Target: a DUF3194 domain-containing protein from a Thorarchaeota archaeon.

Target sequence: MNPVLELGLPSLTEEDIEVLAQDCEEAVTQRLFSLVPEKSISDLAVSCTLDLNPDGQLDLDIEIVLEQQYDTGHDLDAIAGQATEYGSEWLEQRLMERKTG

Starting nanobody, numbered sequentially along the chain: QVQLVESGGGLVQAGGSLRLSCTASGRTFSIRTMAWFRQAPGKERDRVSAIILIFGSTWYHDSVKGRFTISRDNAKNTVYLQMNSLKPEDTAVYYCAASTRWGLIADSGYDYWGQGTQVTVSS

All structures and binding effects described here were computed, and none was observed in an experiment.

## Mutant 1: position 102

Swapping W to V at position 102, in CDR3, lowered predicted affinity. The tryptophan had packed against target L9, L58, L60, L91, E92 and L95, with a hydrogen bond to E92 and a backbone pairing with L58. The mutant could not be placed reliably. Valine was probably too small to cover this leucine-rich patch.

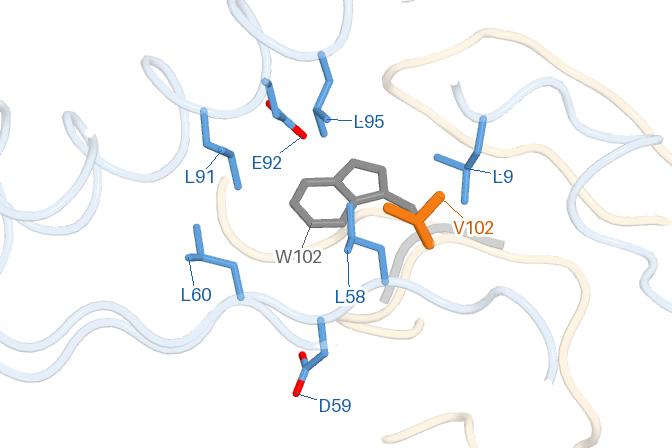
W to V at position 102, overlaid on the earlier pose near target L58, L60, E92 and L95, with the old side chain gray, the new one orange and target residues blue. Each close-up shows one of several predicted models, with close polar atoms joined by dashes; some don't hold up in repeat predictions, and the text doesn't count them.

## Mutant 2: positions 29 and 32

Two CDR1 swaps, F to Y at position 29 and R to Y at position 32, gave what was expected to be a weaker binder. F29 had rested on T84 and E85 of a target helix, and R32 had hydrogen-bonded to target S88. No dependable pose emerged, and neither swap could be blamed individually.

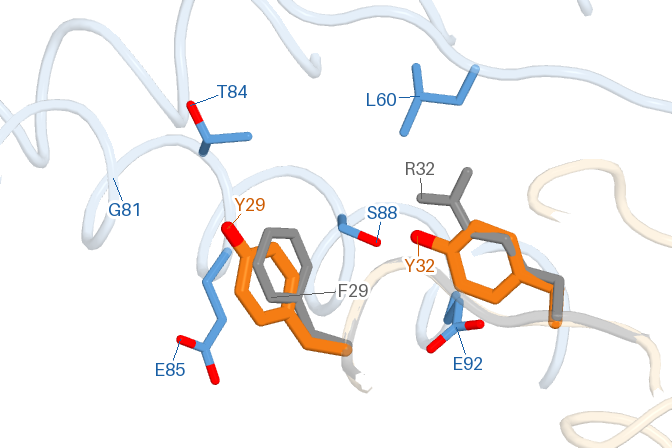
Tyrosines at positions 29 and 32, overlaid on the earlier pose near target T84, E85 and S88.

## Mutant 3: position 57

With S to L at position 57, in CDR2, the nanobody was less likely to bind, by the model. The serine had only grazed target G8 and K99, and the mutant's placement was uncertain. A hydrophobic side chain may have been a poor neighbour for the charged lysine.

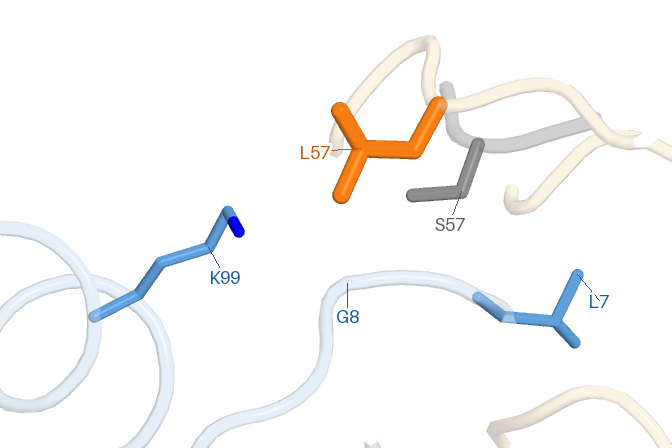
S to L at position 57, beside target L7, G8 and K99.

## Mutant 4: position 57

Swapping S to D at position 57 raised predicted affinity. Where serine had made only glancing contact, aspartate packed against target G8 and formed a salt bridge with target K99. Supplying the opposite charge on a short side chain probably explained the gain. This mutant became the working design.

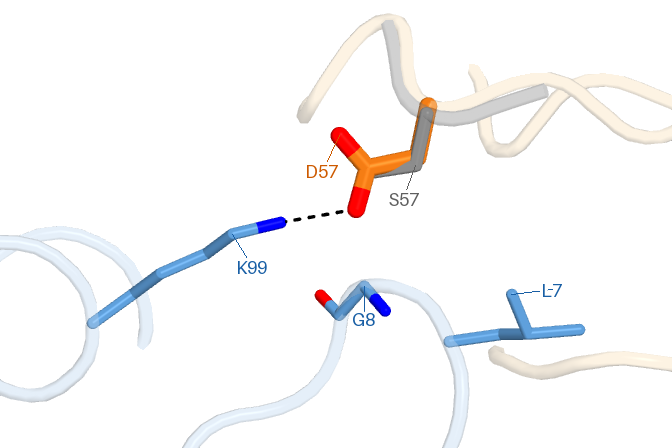
S to D at position 57, beside target L7, G8 and K99.

## Mutant 5: position 32

After R to D at position 32, predicted affinity fell sharply. The arginine had hydrogen-bonded to target S88, while the mutant had no trustworthy pose. Aspartate has a much shorter reach, and it may also have been repelled by a helix bearing target E85 and E92.

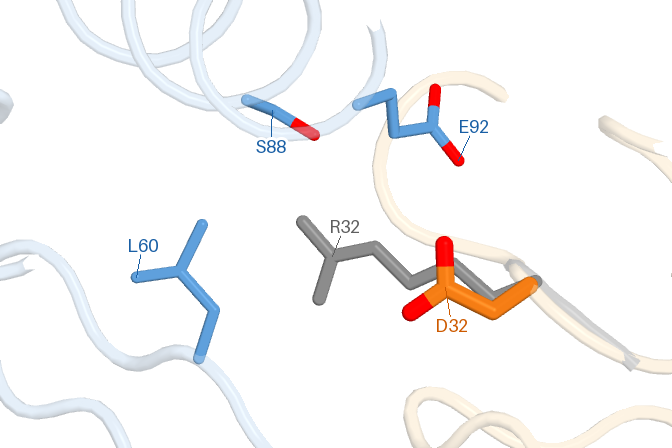
R to D at position 32, overlaid on the earlier pose near target S88 and E92.

## Mutant 6: positions 105 and 106

The CDR3 pair I to G at position 105 and A to S at position 106 was expected to make a stronger binder. I105 had packed on target Q57, which A106 only brushed. The new glycine made little contact, but the serine hydrogen-bonded to target D55.

Nearby, binder R101 traded its hydrogen bond to target Q57 for a salt bridge with target D59, still packing on Q57, and the backbone of binder G103 gained a hydrogen bond to Q57. The loop seemed to have settled differently, though neither swap could be credited alone. Both entered the working design.

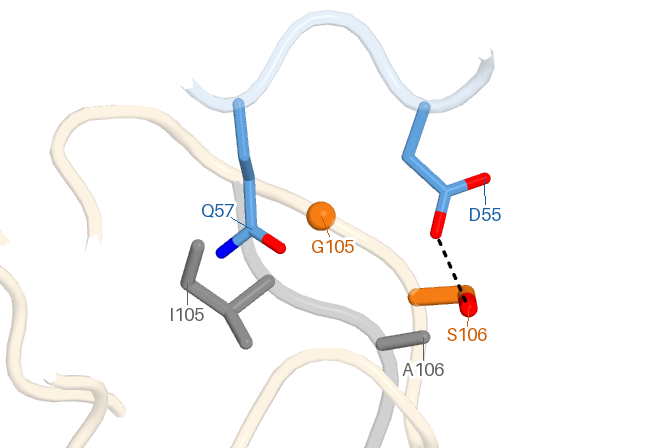
I to G at position 105 and A to S at position 106, beside target D55 and Q57.

## Mutant 7: position 101

Swapping R to Q at position 101, in CDR3, made binding far less likely, by the model. Glutamine kept the packing along target strand residues Q57, L58 and D59, and added a hydrogen bond to target N53. However, the salt bridge with D59 was gone, which suggested that positive charge mattered more here than an extra neutral contact.

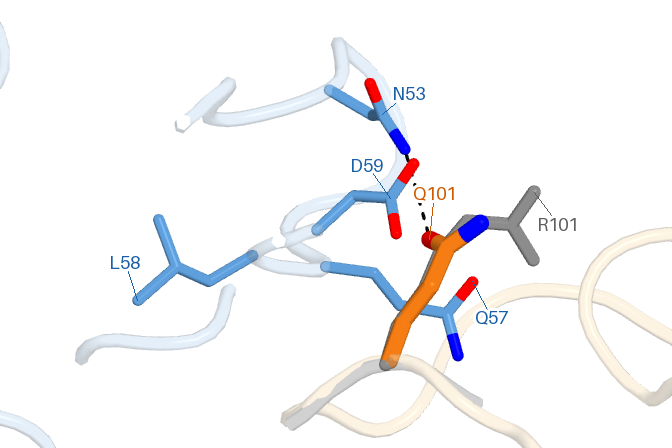
R to Q at position 101, beside target N53, Q57, L58 and D59.

## Mutant 8: position 57

With D to R at position 57, predicted affinity dropped steeply. The aspartate had packed on target L7 and paired with target K99. Arginine touched both L7 and G8 but placed a positive charge close to the lysine. Turning attraction into repulsion probably outweighed the added packing.

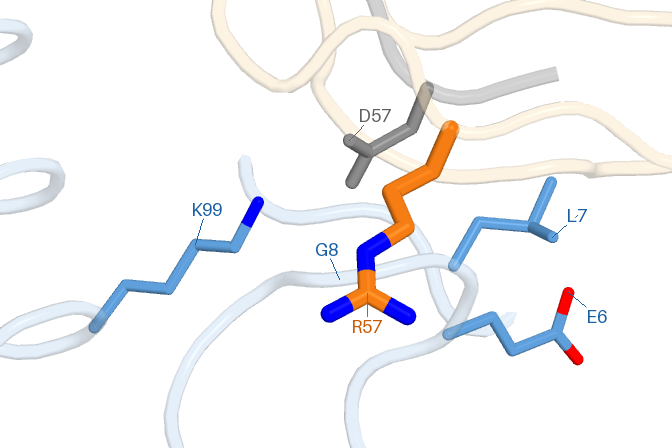
D to R at position 57, beside target L7, G8 and K99.

## Mutant 9: position 103

The CDR3 swap G to V at position 103 produced what was expected to be a much weaker binder. The glycine backbone had hydrogen-bonded to target Q57, and the mutant could not be positioned with confidence. A branched side chain may have crowded the target or prevented a backbone shape that glycine adopts easily.

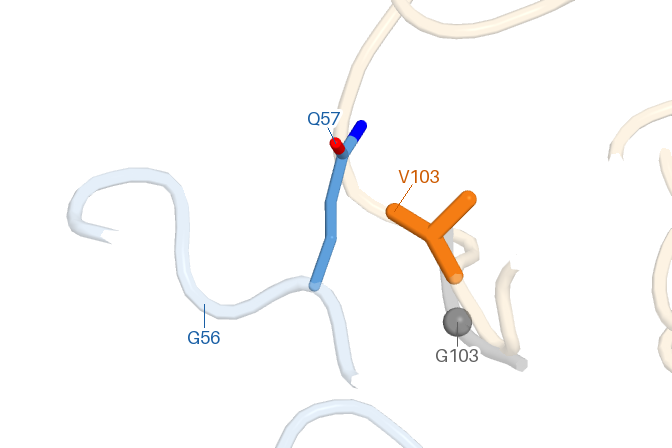
G to V at position 103, beside target G56 and Q57.

## Mutant 10: positions 103 and 109

Combining G to E at position 103 with G to N at position 109, both in CDR3, greatly reduced predicted affinity. Each glycine had made a backbone hydrogen bond to target Q57, and no reliable pose remained. The loss was consistent with position 103 needing glycine, but the two effects could not be separated.

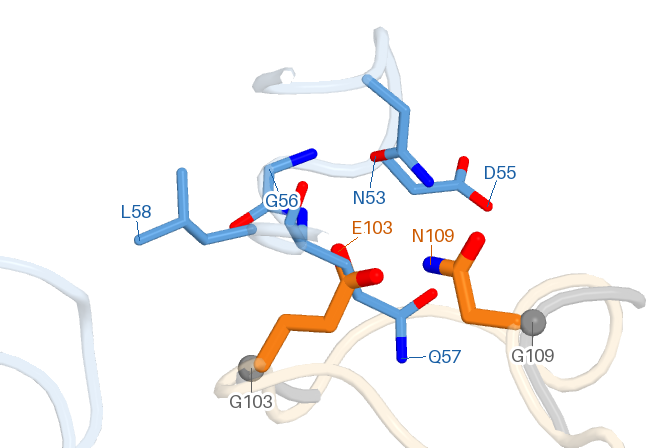
G to E at position 103 and G to N at position 109, overlaid on the earlier pose near target D55 and Q57.

## Mutant 11: position 109

Swapping G to R at position 109 left the nanobody less likely to bind, by the model. In place of glycine's backbone hydrogen bond to target Q57, arginine packed on target N53, D55 and Q57 and formed a salt bridge with D55. These contacts looked favorable and did not explain the decline.

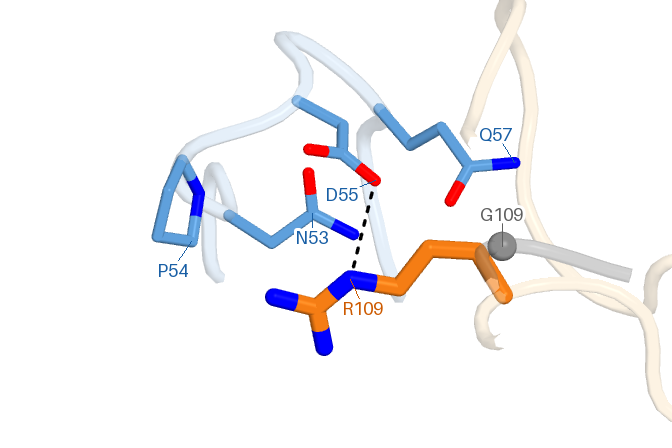
G to R at position 109, beside target N53, D55 and Q57.

## Mutant 12: positions 102 and 103

Predicted affinity fell a long way with W to R at position 102 and G to Q at position 103. The tryptophan had covered the target's leucine patch, and the glycine backbone had bonded to target Q57. The mutant's pose was unresolved. Either a charge among the leucines or added bulk at position 103 could have been responsible.

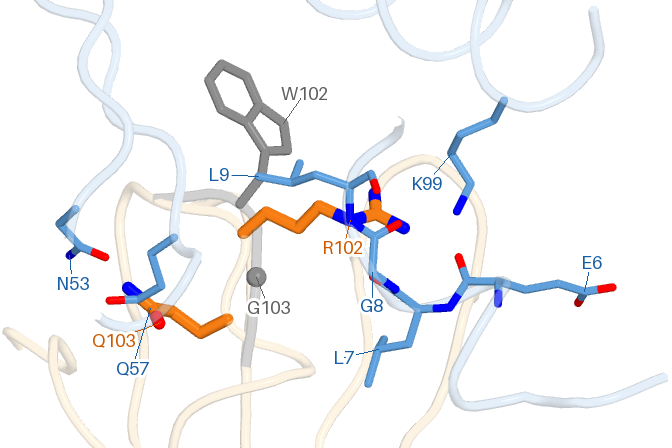
W to R at position 102 and G to Q at position 103, overlaid on the earlier pose near target L7, L9 and Q57.

## Mutant 13: positions 57 and 99

Pairing D to Y at position 57 with S to R at position 99, in CDR3, gave an expected binder far weaker than the working design. Binder D57 had formed the salt bridge with target K99, and binder S99 had hydrogen-bonded to target Q57. With two bulky replacements and no convincing pose, the cause could not be assigned to one swap.

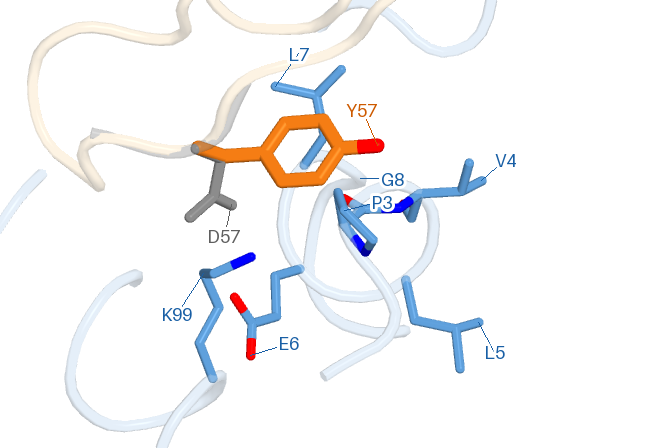
D to Y at position 57, overlaid on the earlier pose near target L7, G8 and K99.

## Mutant 14: position 109

With G to P at position 109, predicted affinity rose. Glycine's backbone hydrogen bond to target Q57 disappeared, and proline made no lasting contact with the target. Elsewhere, binder L104 gained a backbone pairing with target L7, the backbone of binder G105 bonded to target Q57, and binder F29 packed on target T84.

Proline restricts the backbone, so it may have held CDR3 in a shape that suited the target, which arginine would not have done. The swap was carried into the working design.

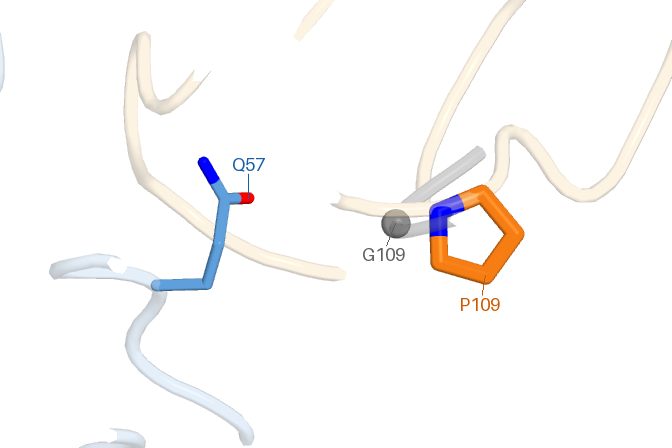
G to P at position 109, beside target Q57.

## Mutant 15: position 108

Swapping S to H at position 108, in CDR3, left predicted affinity essentially unchanged. Serine had skimmed target N53, D55 and Q57, whereas histidine packed on Q57. Binder G105 lost its hydrogen bond to Q57, but binder D107 was no longer close to the like-charged target D55. These effects may have cancelled, and the working design kept its serine.

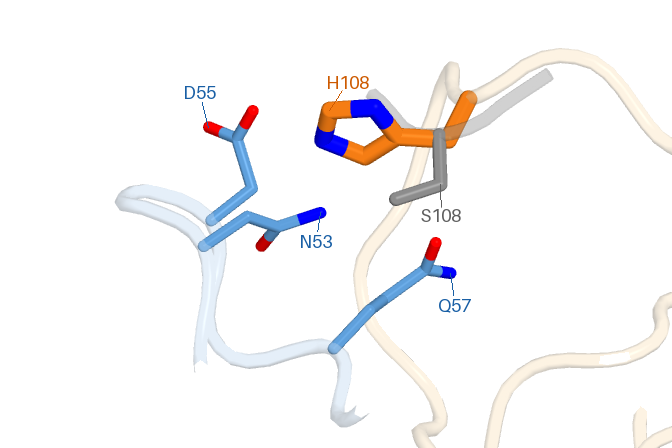
S to H at position 108, beside target N53, D55 and Q57.

## Mutant 16: positions 57 and 103

Together, D to T at position 57 and G to R at position 103 made binding much less likely, by the model. The aspartate had contacted target G8 and K99, and the glycine backbone had bonded to target Q57. No firm pose was found. Losing the negative charge, losing the glycine, or both could have accounted for the result.

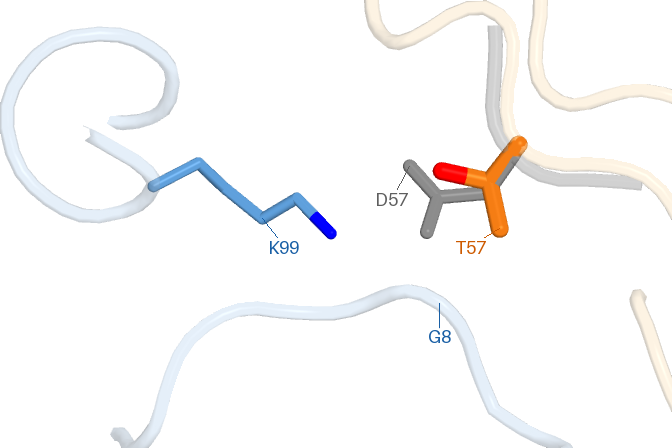
D to T at position 57, overlaid on the earlier pose near target G8 and K99.

## Mutant 17: position 101

After R to H at position 101, the nanobody was expected to be a far weaker binder. Arginine had lain along target Q57, L58 and D59, while the mutant's position was uncertain. Histidine, like glutamine, is shorter and largely uncharged. Although the working design no longer showed a salt bridge here, a long, positive side chain still seemed to suit this acidic stretch.

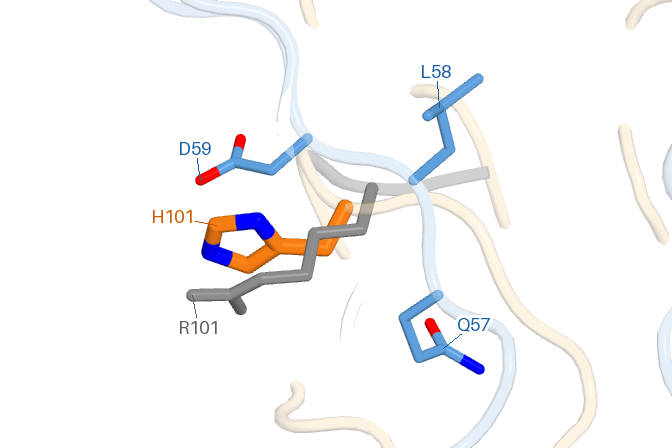
R to H at position 101, overlaid on the earlier pose near target Q57, L58 and D59.

## Mutant 18: position 55

Swapping F to V at position 55, in CDR2, caused a large fall in predicted affinity. The phenylalanine had packed against target P10, L95, M96 and K99, spanning a loop and a helix. The mutant had no reliable pose. Valine is also hydrophobic, but it was probably too short to bridge those surfaces.

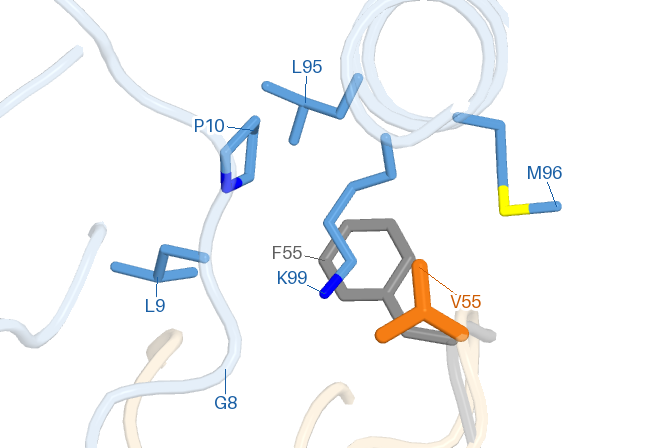
F to V at position 55, overlaid on the earlier pose near target P10, L95, M96 and K99.

## The resulting design

The best design overall was mutant 14, which carried S to D at position 57, I to G at position 105, A to S at position 106 and G to P at position 109. It was expected to be a much stronger binder than the starting nanobody, although its modelled interface was only moderately certain.

Final sequence: QVQLVESGGGLVQAGGSLRLSCTASGRTFSIRTMAWFRQAPGKERDRVSAIILIFGDTWYHDSVKGRFTISRDNAKNTVYLQMNSLKPEDTAVYYCAASTRWGLGSDSPYDYWGQGTQVTVSS

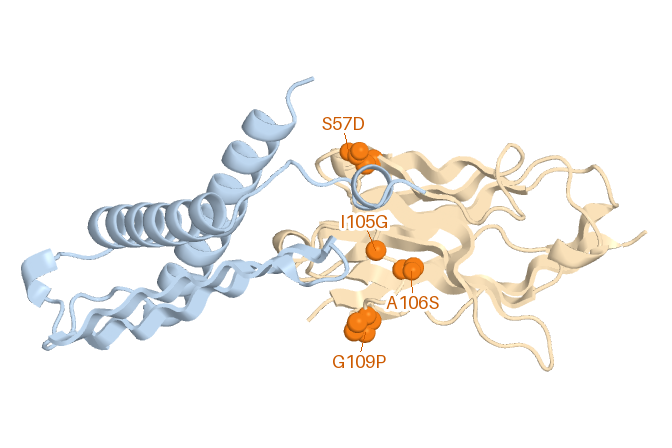
The whole final complex, with the target pale blue, the binder pale orange and side chains that differ from the start as orange spheres.

## What this target wants

The predictions favored large aromatic side chains at two binder positions: W102 against target L58, L60, L91, E92 and L95, and F55 against target P10, L95, M96 and K99. Valine was a poor substitute at both. Binder F29, I52, I54 and L104 added packing, although none was varied alone.

Around this core, the model preferred complementary charge: aspartate at binder position 57 facing target K99, arginine at 101 beside target D59, and arginine at 32 reaching target S88 on an acidic helix.

In CDR3, it favored glycine at 103, glycine and serine together at 105 and 106, and proline at 109, with backbone hydrogen bonds to target L7, Q57 and L58. Position 108 accepted serine or histidine.

The predictions argued against shrinking the aromatics, reversing the charge at 32 or 57, placing leucine at 57, replacing R101 with a shorter neutral residue, or adding a side chain at 103. Extra contacts alone were no guide: at position 109, an arginine with a salt bridge lowered predicted affinity, while a proline with no steady contact raised it.